The target is a Memo-like protein from Digenea, or possibly one domain of it.

Target sequence: MFLTRNPFTIVPLVVGTLTPEIEAAYGEILAPYLADPETVFVISSDFCHWGRRFRFQYYDQADGEIWQSIEKLDLQGMNAIGSLDPEEFTAYLRKYGNTICGRRGISVLLNAIQKMNRDRSKSGHELRFLKYAQSSQCRSLDDSSVSYAAASLVTRH

The site centres on the target's largely hydrophobic strands at Ile10 to Gly16 and Val40 to Ser44, along with neighbouring helices and loops. The binder is a 65-residue minibinder with a helix and two strands.

Starting binder: VKEFDLRDRGDLIFIVKPNLTEEELEEMAEDLTREFRRRYREIYGGDDDEDGNINVYRMRVYLYQ

Structure prediction before any mutation:
Amino acid sequence: MFLTRNPFTIVPLVVGTLTPEIEAAYGEILAPYLADPETVFVISSDFCHWGRRFRFQYYDQADGEIWQSIEKLDLQGMNAIGSLDPEEFTAYLRKYGNTICGRRGISVLLNAIQKMNRDRSKSGHELRFLKYAQSSQCRSLDDSSVSYAAASLVTRH
Amino acid sequence: VKEFDLRDRGDLIFIVKPNLTEEELEEMAEDLTREFRRRYREIYGGDDDEDGNINVYRMRVYLYQ
């Protein structure tokens, strides 16, 4: 936990339903803000919504218990996002259909990074996942859970 | 610029900046809102709809020691 003596300001963006074309366009709008070294982007998203009530019950028995399968699915998503390539994340979503509620905001940010990299010298960006958790550990088809994760995007020299 | 509503969960991006003035914060939120709506209209040819929206908010955080 960090304590700061100075206040800071936050501009929250609440992202609704978007198409890939709009995600790219909105990414272009955000790209100049990513280039500002005094600006930090933080994303928080629910990840897998698992259970009958969510109509999503992905389970690979090779992974062990259901909650372990959910964890591996979510980690694969985090790795795709961490590649900073919007097409890698899109491919992950197409393959697994994971119920990540923040997927559109994540895609907007990934497109912003891609735009910035095209327009400027490649500067190092790193996505750091700060937290991952599941609301409960599913062990049977009657269980349900919601995963969540938070990450910050930092700029390296 | 709309009041932030935590019920709009799940799809959040936070842009964190050092201590902007209220005027600077309002201008930034208005500029972003205008640019998002402009690109939406360019791509879809007109009226905003409830799908495809992005809503821009503002808040200021003070930390106790």

All structures and binding outcomes here are computational estimates, and none has been measured. Every swap is in the binder, and each mutant is compared with the reference, the best design up to that point.

## Mutant 1

Phe14 to Leu, Asn19 to Val and Phe36 to Tyr come together. Phe14, in the first strand, packs against target Ile10, Pro12 and Val42. Loop residue Asn19 touches target Pro7, and helical Phe36 rests on target Leu13, Tyr26, Ile29 and Leu30.

For this mutant, binding probably deteriorates sharply. Leu14 keeps the same partners and Val19 adds target Phe8, but Tyr36 retains only target Tyr26. A hydroxyl may suit that greasy patch poorly, though no swap is isolated.

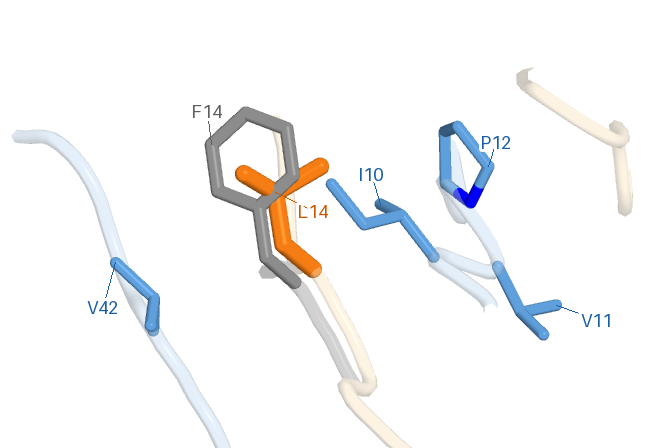
Phe14 to Leu near target Ile10, Pro12 and Val42, with the old side chain gray, the new one orange and target residues blue. In every panel, a dashed line is a polar contact in that particular model; a bond that most other predictions lack is treated as absent in the text.

## Mutant 2

The swaps are Lys17 to Ser, Leu32 to Val and Gln65 to Asn. Lys17, just past the first strand, hydrogen-bonds to target Thr9 and Thr39 and forms a salt bridge with target Asp36. Helical Leu32 touches target Tyr33, while terminal Gln65 has no lasting partner.

The combination is predicted to weaken binding greatly. Val32 keeps its contact and Asn65 stays free, but Ser17 only grazes target Glu38 and Thr39. Losing the reach and charge of lysine is a plausible cause.

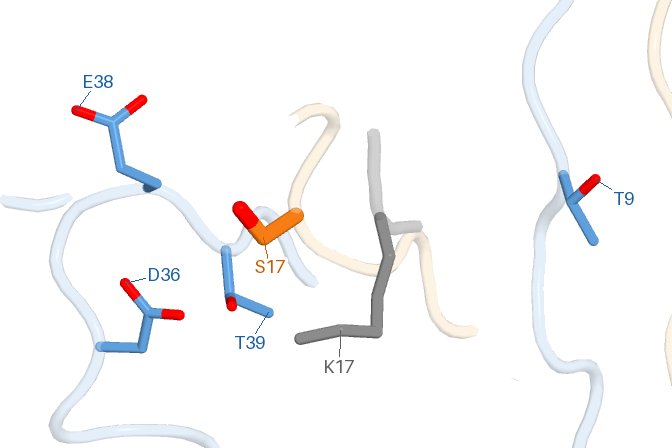
Lys17 to Ser near target Thr9, Asp36, Glu38 and Thr39.

## Mutant 3

Lys17 to Tyr replaces the same salt-bridging residue, alongside Ile54 to Leu and Leu63 to Asn. Second-strand Ile54 contacts target Leu13, Val15 and Tyr26, and tail residue Leu63 contacts target Thr4 and Phe8.

The modelled interaction suffers. Tyr17 keeps a backbone bond to target Thr9 but cannot form the salt bridge. Leu54 holds its partners, while Asn63 loses the tail's packing. Either loss could contribute.

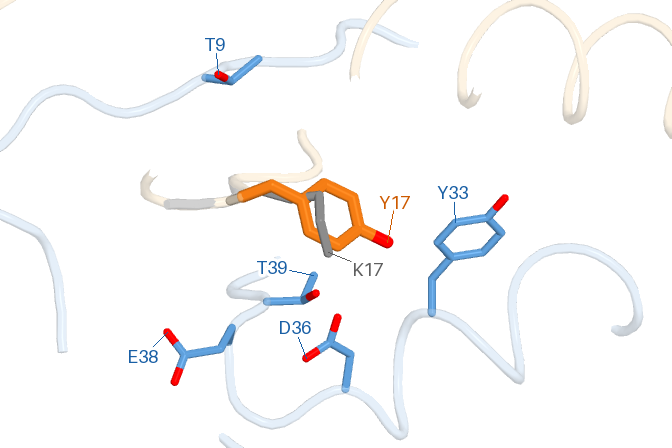
Lys17 to Tyr near target Thr9, Asp36 and Thr39.

## Mutant 4

Phe4 to Asp changes a residue in the opening loop that lies against target Pro12 and Val14.

Binding probably persists about unchanged. Asp4 makes no steady contact, which suggests the ring's packing is dispensable. The reference keeps Phe4.

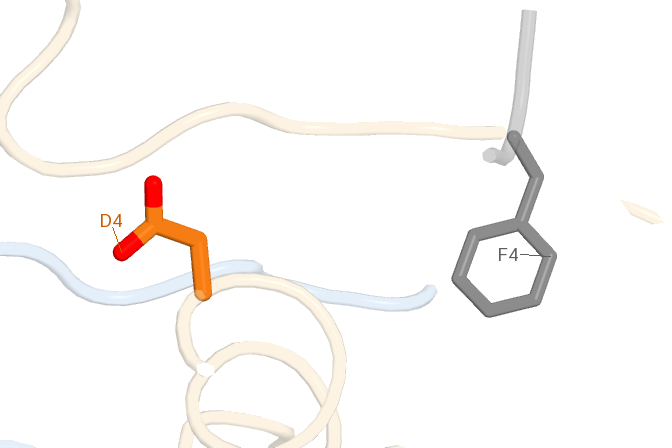
Phe4 to Asp, with the old binder overlaid on the new pose and no target residue close enough to draw.

## Mutant 5

Lys17 to Arg is paired with Leu25 to Trp. Lys17 bridges to target Asp36, and helical Leu25 touches target Thr9.

The pair is predicted to strengthen binding and becomes the reference. Arg17 forms salt bridges with both target Asp36 and Glu38, and Trp25 stays on target Thr9. Arginine's broad charged group may suit this acidic loop, although the larger ring could also be responsible.

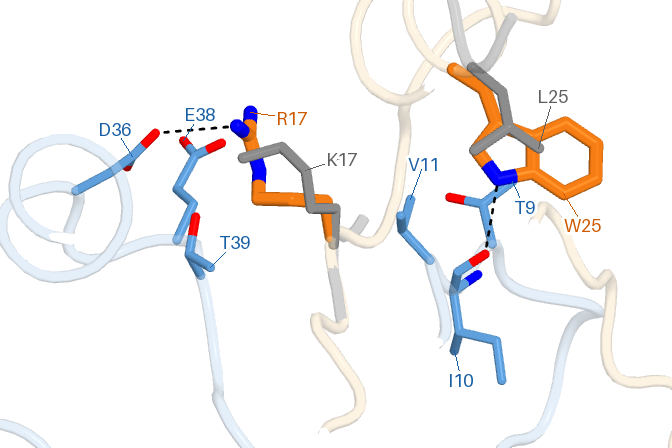
Lys17 to Arg and Leu25 to Trp near target Thr9, Asp36 and Glu38.

## Mutant 6

Asp8 to Tyr alters a loop position with no steady target contact.

The computed interaction is essentially unaffected, and the swap is set aside. Tyr8 reaches target Val14, but this extra packing apparently adds little by itself.

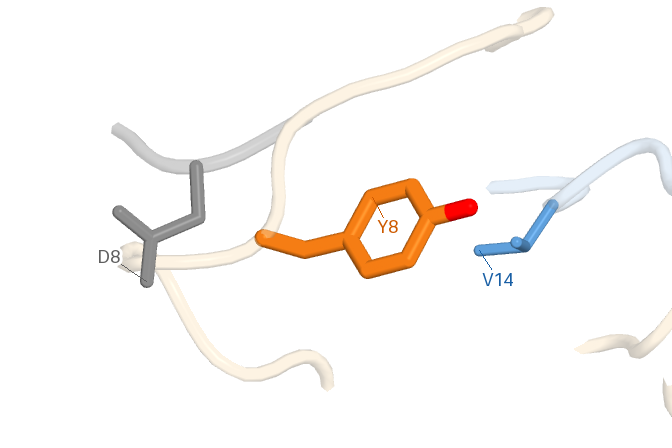
Asp8 to Tyr beside target Val14.

## Mutant 7

Gly52 to Ser adds a side chain just before the second strand, where glycine has no regular partner.

Binding probably stays much the same, so the reference stands. The backbone of Ser52 hydrogen-bonds to target Tyr26, perhaps merely replacing a bond to water.

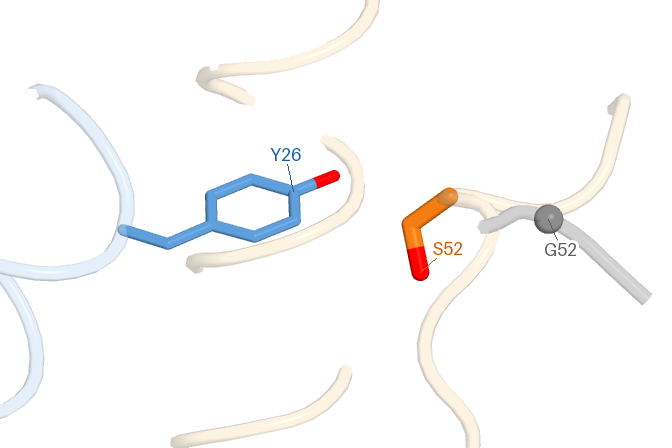
Gly52 to Ser beside target Tyr26.

## Mutant 8

Leu63 to His changes a tail residue that, in the current reference, only brushes target Leu3 and Thr4.

The swap is predicted to leave binding about level and is not kept. His63 has no stable contact, so there was probably little here to lose.

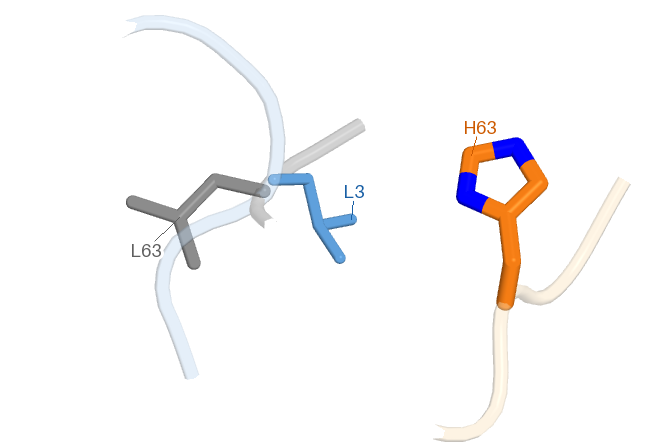
Leu63 to His near target Leu3, with the old binder overlaid on the new pose.

## Mutant 9

Trp25 to Lys comes with Val56 to Met. Trp25 rests on target Thr9, and second-strand Val56 on target Leu13.

The predicted interaction suffers. Lys25 still touches target Thr9, but Met56 loses its contact and binder Ile54 leaves target Leu13 and Val15. Binder Arg58 takes over Asn53's backbone bond to target Gly16, suggesting that the strand slips out of register. Valine favors strands more than methionine does, but the swaps are not separated.

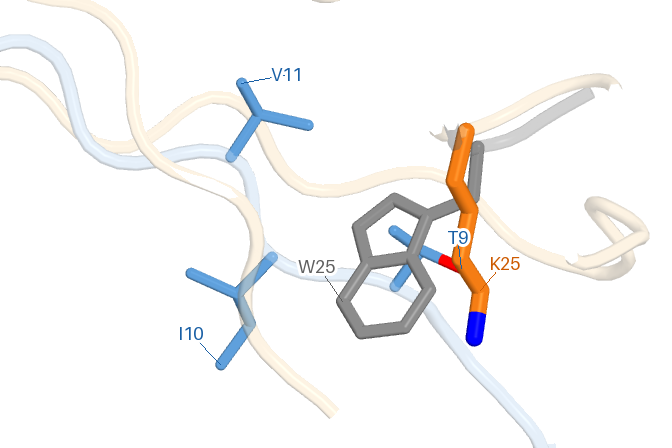
Trp25 to Lys near target Thr9, Ile10 and Val11.

## Mutant 10

Tyr44 to Phe removes a hydroxyl near the end of the helix. Tyr44 hydrogen-bonds to target Thr19 and packs against target Ile22.

Binding probably deteriorates. Phe44 keeps the packing but loses the hydrogen bond, which suggests that a polar tip is useful here.

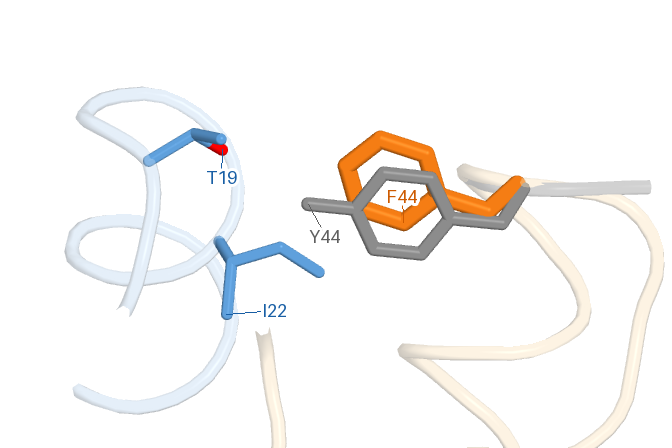
Tyr44 to Phe beside target Thr19 and Ile22.

## Mutant 11

Asp8 to Tyr returns with Leu12 to Lys and Asp48 to Pro. Neither loop aspartate has a steady partner. First-strand Leu12 touches target Val14 and bonds through its backbone to target Ser44.

The trio is predicted to strengthen binding, and all three swaps enter the reference. Tyr8 covers target Val14, Lys12 keeps only the backbone bond, and Pro48 stays free. Since Tyr8 alone was neutral, the gain probably needs at least one of the others. Proline might stiffen its loop, but the contacts do not settle the cause.

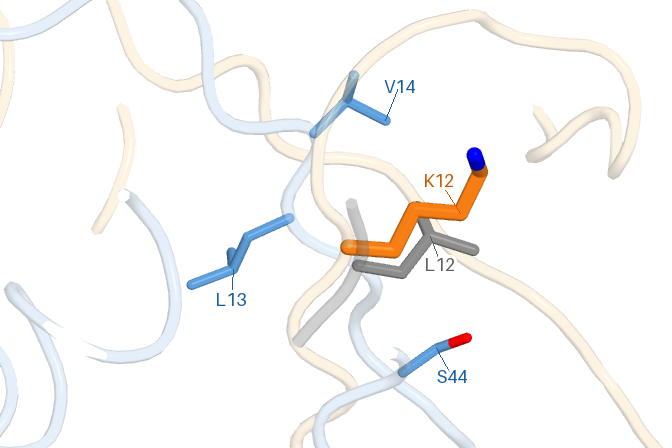
Leu12 to Lys near target Leu13, Val14 and Ser44.

## Mutant 12

Arg9 to Ile accompanies Phe14 to Trp. Loop residue Arg9 skims target Val14, while Phe14 packs against target Ile10, Pro12 and Val42.

The modelled interaction is about unaffected, and neither swap is kept. Both new residues have the same contacts as the old, so position 14 seems to accept a larger ring without clear benefit.

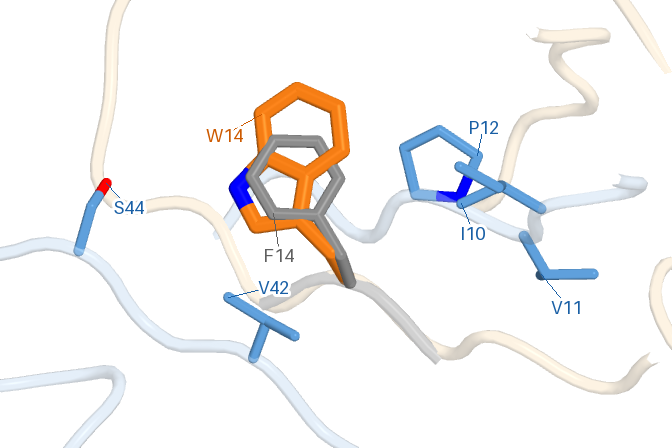
Phe14 to Trp near target Ile10, Pro12 and Val42.

## Mutant 13

Tyr44 to Arg replaces the residue that bonds to target Thr19 and leans on target Ile22.

Binding probably persists at about the same level, and Tyr44 stays. Arg44 touches both only lightly, while binder Tyr40 and Ile54 gain packing and binder Met28 and Phe36 lose some. That rearrangement, or arginine's polar tip, may explain why it fares better than phenylalanine. The bond to target Thr19 is evidently not indispensable.

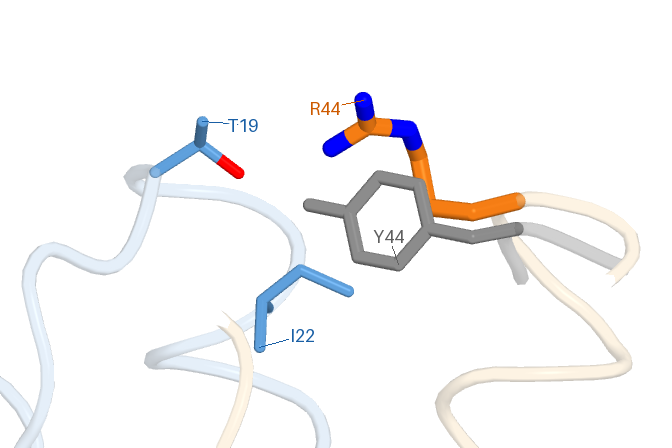
Tyr44 to Arg beside target Thr19 and Ile22.

## Mutant 14

Met28 to Ile changes a helix residue that contacts target Val11 and Tyr33.

The swap is predicted to strengthen binding and joins the reference. Ile28 touches only target Tyr33. Elsewhere, binder Leu20 gains target Asn6 and Phe8 and binder Asp11 gains target Arg104, while some other packing is lost. The shorter, branched side chain may let the interface settle differently.

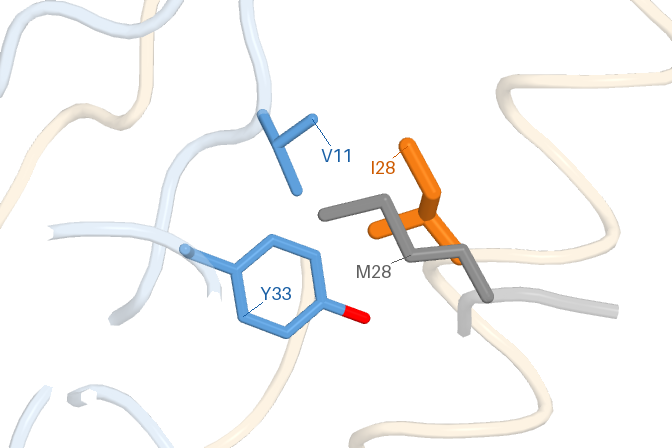
Met28 to Ile near target Val11 and Tyr33.

## Mutant 15

Asp11 to Glu, Val16 to Glu and Arg17 to Met run along the first strand and its flanks. Asp11 pairs with target Val15 and bonds to the backbone of target Arg104 and Gly105. Val16 pairs with and packs against target Val40, and Arg17 bridges to target Asp36.

The predicted interaction suffers severely, and no reliable pose emerges. Lengthening Asp11, charging position 16 and neutralizing position 17 could each be disruptive.

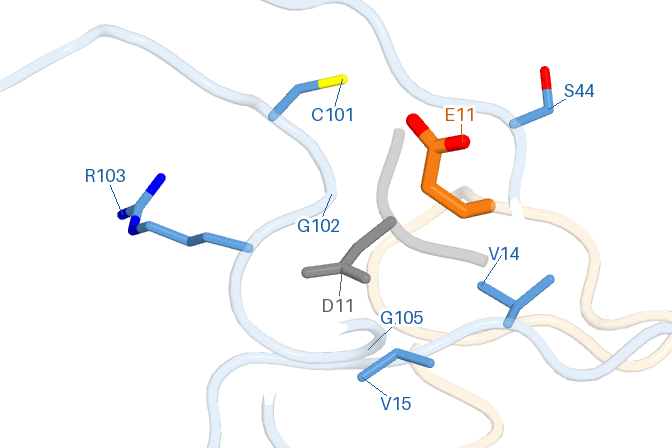
Asp11 to Glu near target Val15, Gly102 and Gly105, with the mutant overlaid on the earlier design's pose.

## Mutant 16

Pro18 to Val changes the loop after the first strand, where proline lightly touches target Thr9 and Glu38.

Binding probably deteriorates sharply. Val18 still grazes target Glu38, but binder Leu20 loses target Asn6 and Phe8, and binder Glu22 also leaves target Phe8. Proline's rigidity may be what positions these neighbours.

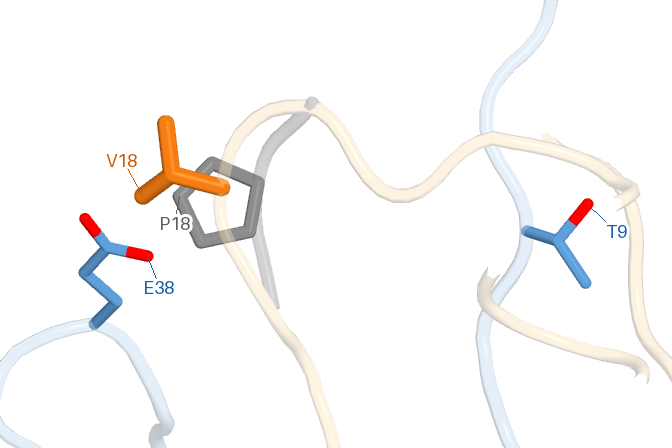
Pro18 to Val near target Thr9 and Glu38.

## Mutant 17

Val16 to Glu is now made alone, at the strand position that pairs with and packs against target Val40.

The swap is predicted to weaken binding greatly, again leaving the pose uncertain. A charge is probably costly on this hydrophobic surface. This swap could by itself account for mutant 15, so the effects of the other swaps there remain unknown.

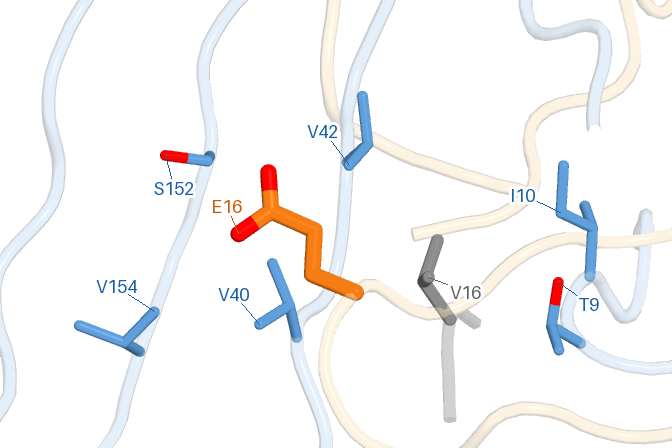
Val16 to Glu near target Ile10, Val40 and Val42, with the mutant overlaid on the earlier design's pose.

## What the target wants

The best design is mutant 14, which carries Asp8 to Tyr, Leu12 to Lys, Lys17 to Arg, Leu25 to Trp, Met28 to Ile and Asp48 to Pro. Its modelled interface is confident, and it is predicted to bind far better than the start.

Final binder: VKEFDLRYRGDKIFIVRPNLTEEEWEEIAEDLTREFRRRYREIYGGDPDEDGNINVYRMRVYLYQ

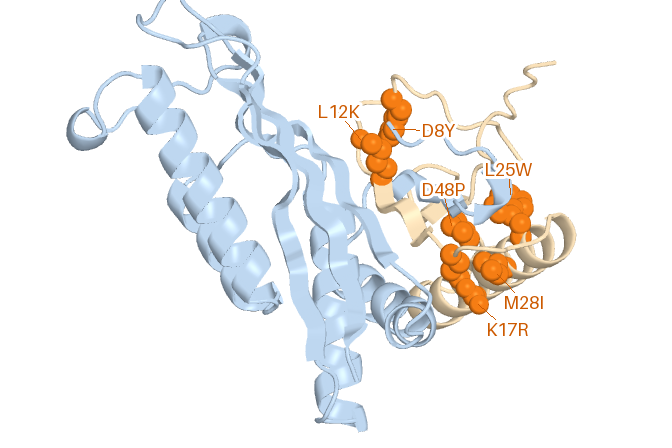
The final complex, with the target pale blue, the binder pale orange and side chains that differ from the start as orange spheres.

The predictions favor a binder that pairs backbone to backbone with the target's strands and covers them with hydrophobic side chains. Binder Ile13, Phe14, Ile15 and Val16 do this in the first strand, and Ile54 and Val56 in the second. On the helix, the best design sets Trp25 against target Phe8, Ile28 against target Tyr33, and Phe36 against target Tyr26 and Ile29.

Around that core, the predictions favor a long, positive side chain at binder position 17 facing target Asp36, proline at 18, and a polar-tipped residue at 44. Binder positions 4, 8, 52 and 63 tolerate the single swaps tried.

The clearest swaps to avoid are Val16 to Glu, Pro18 to Val and Tyr44 to Phe. Uncharged residues at 17, Tyr at 36, Lys at 25 and Met at 56 are also suspect, though each appears only alongside other swaps.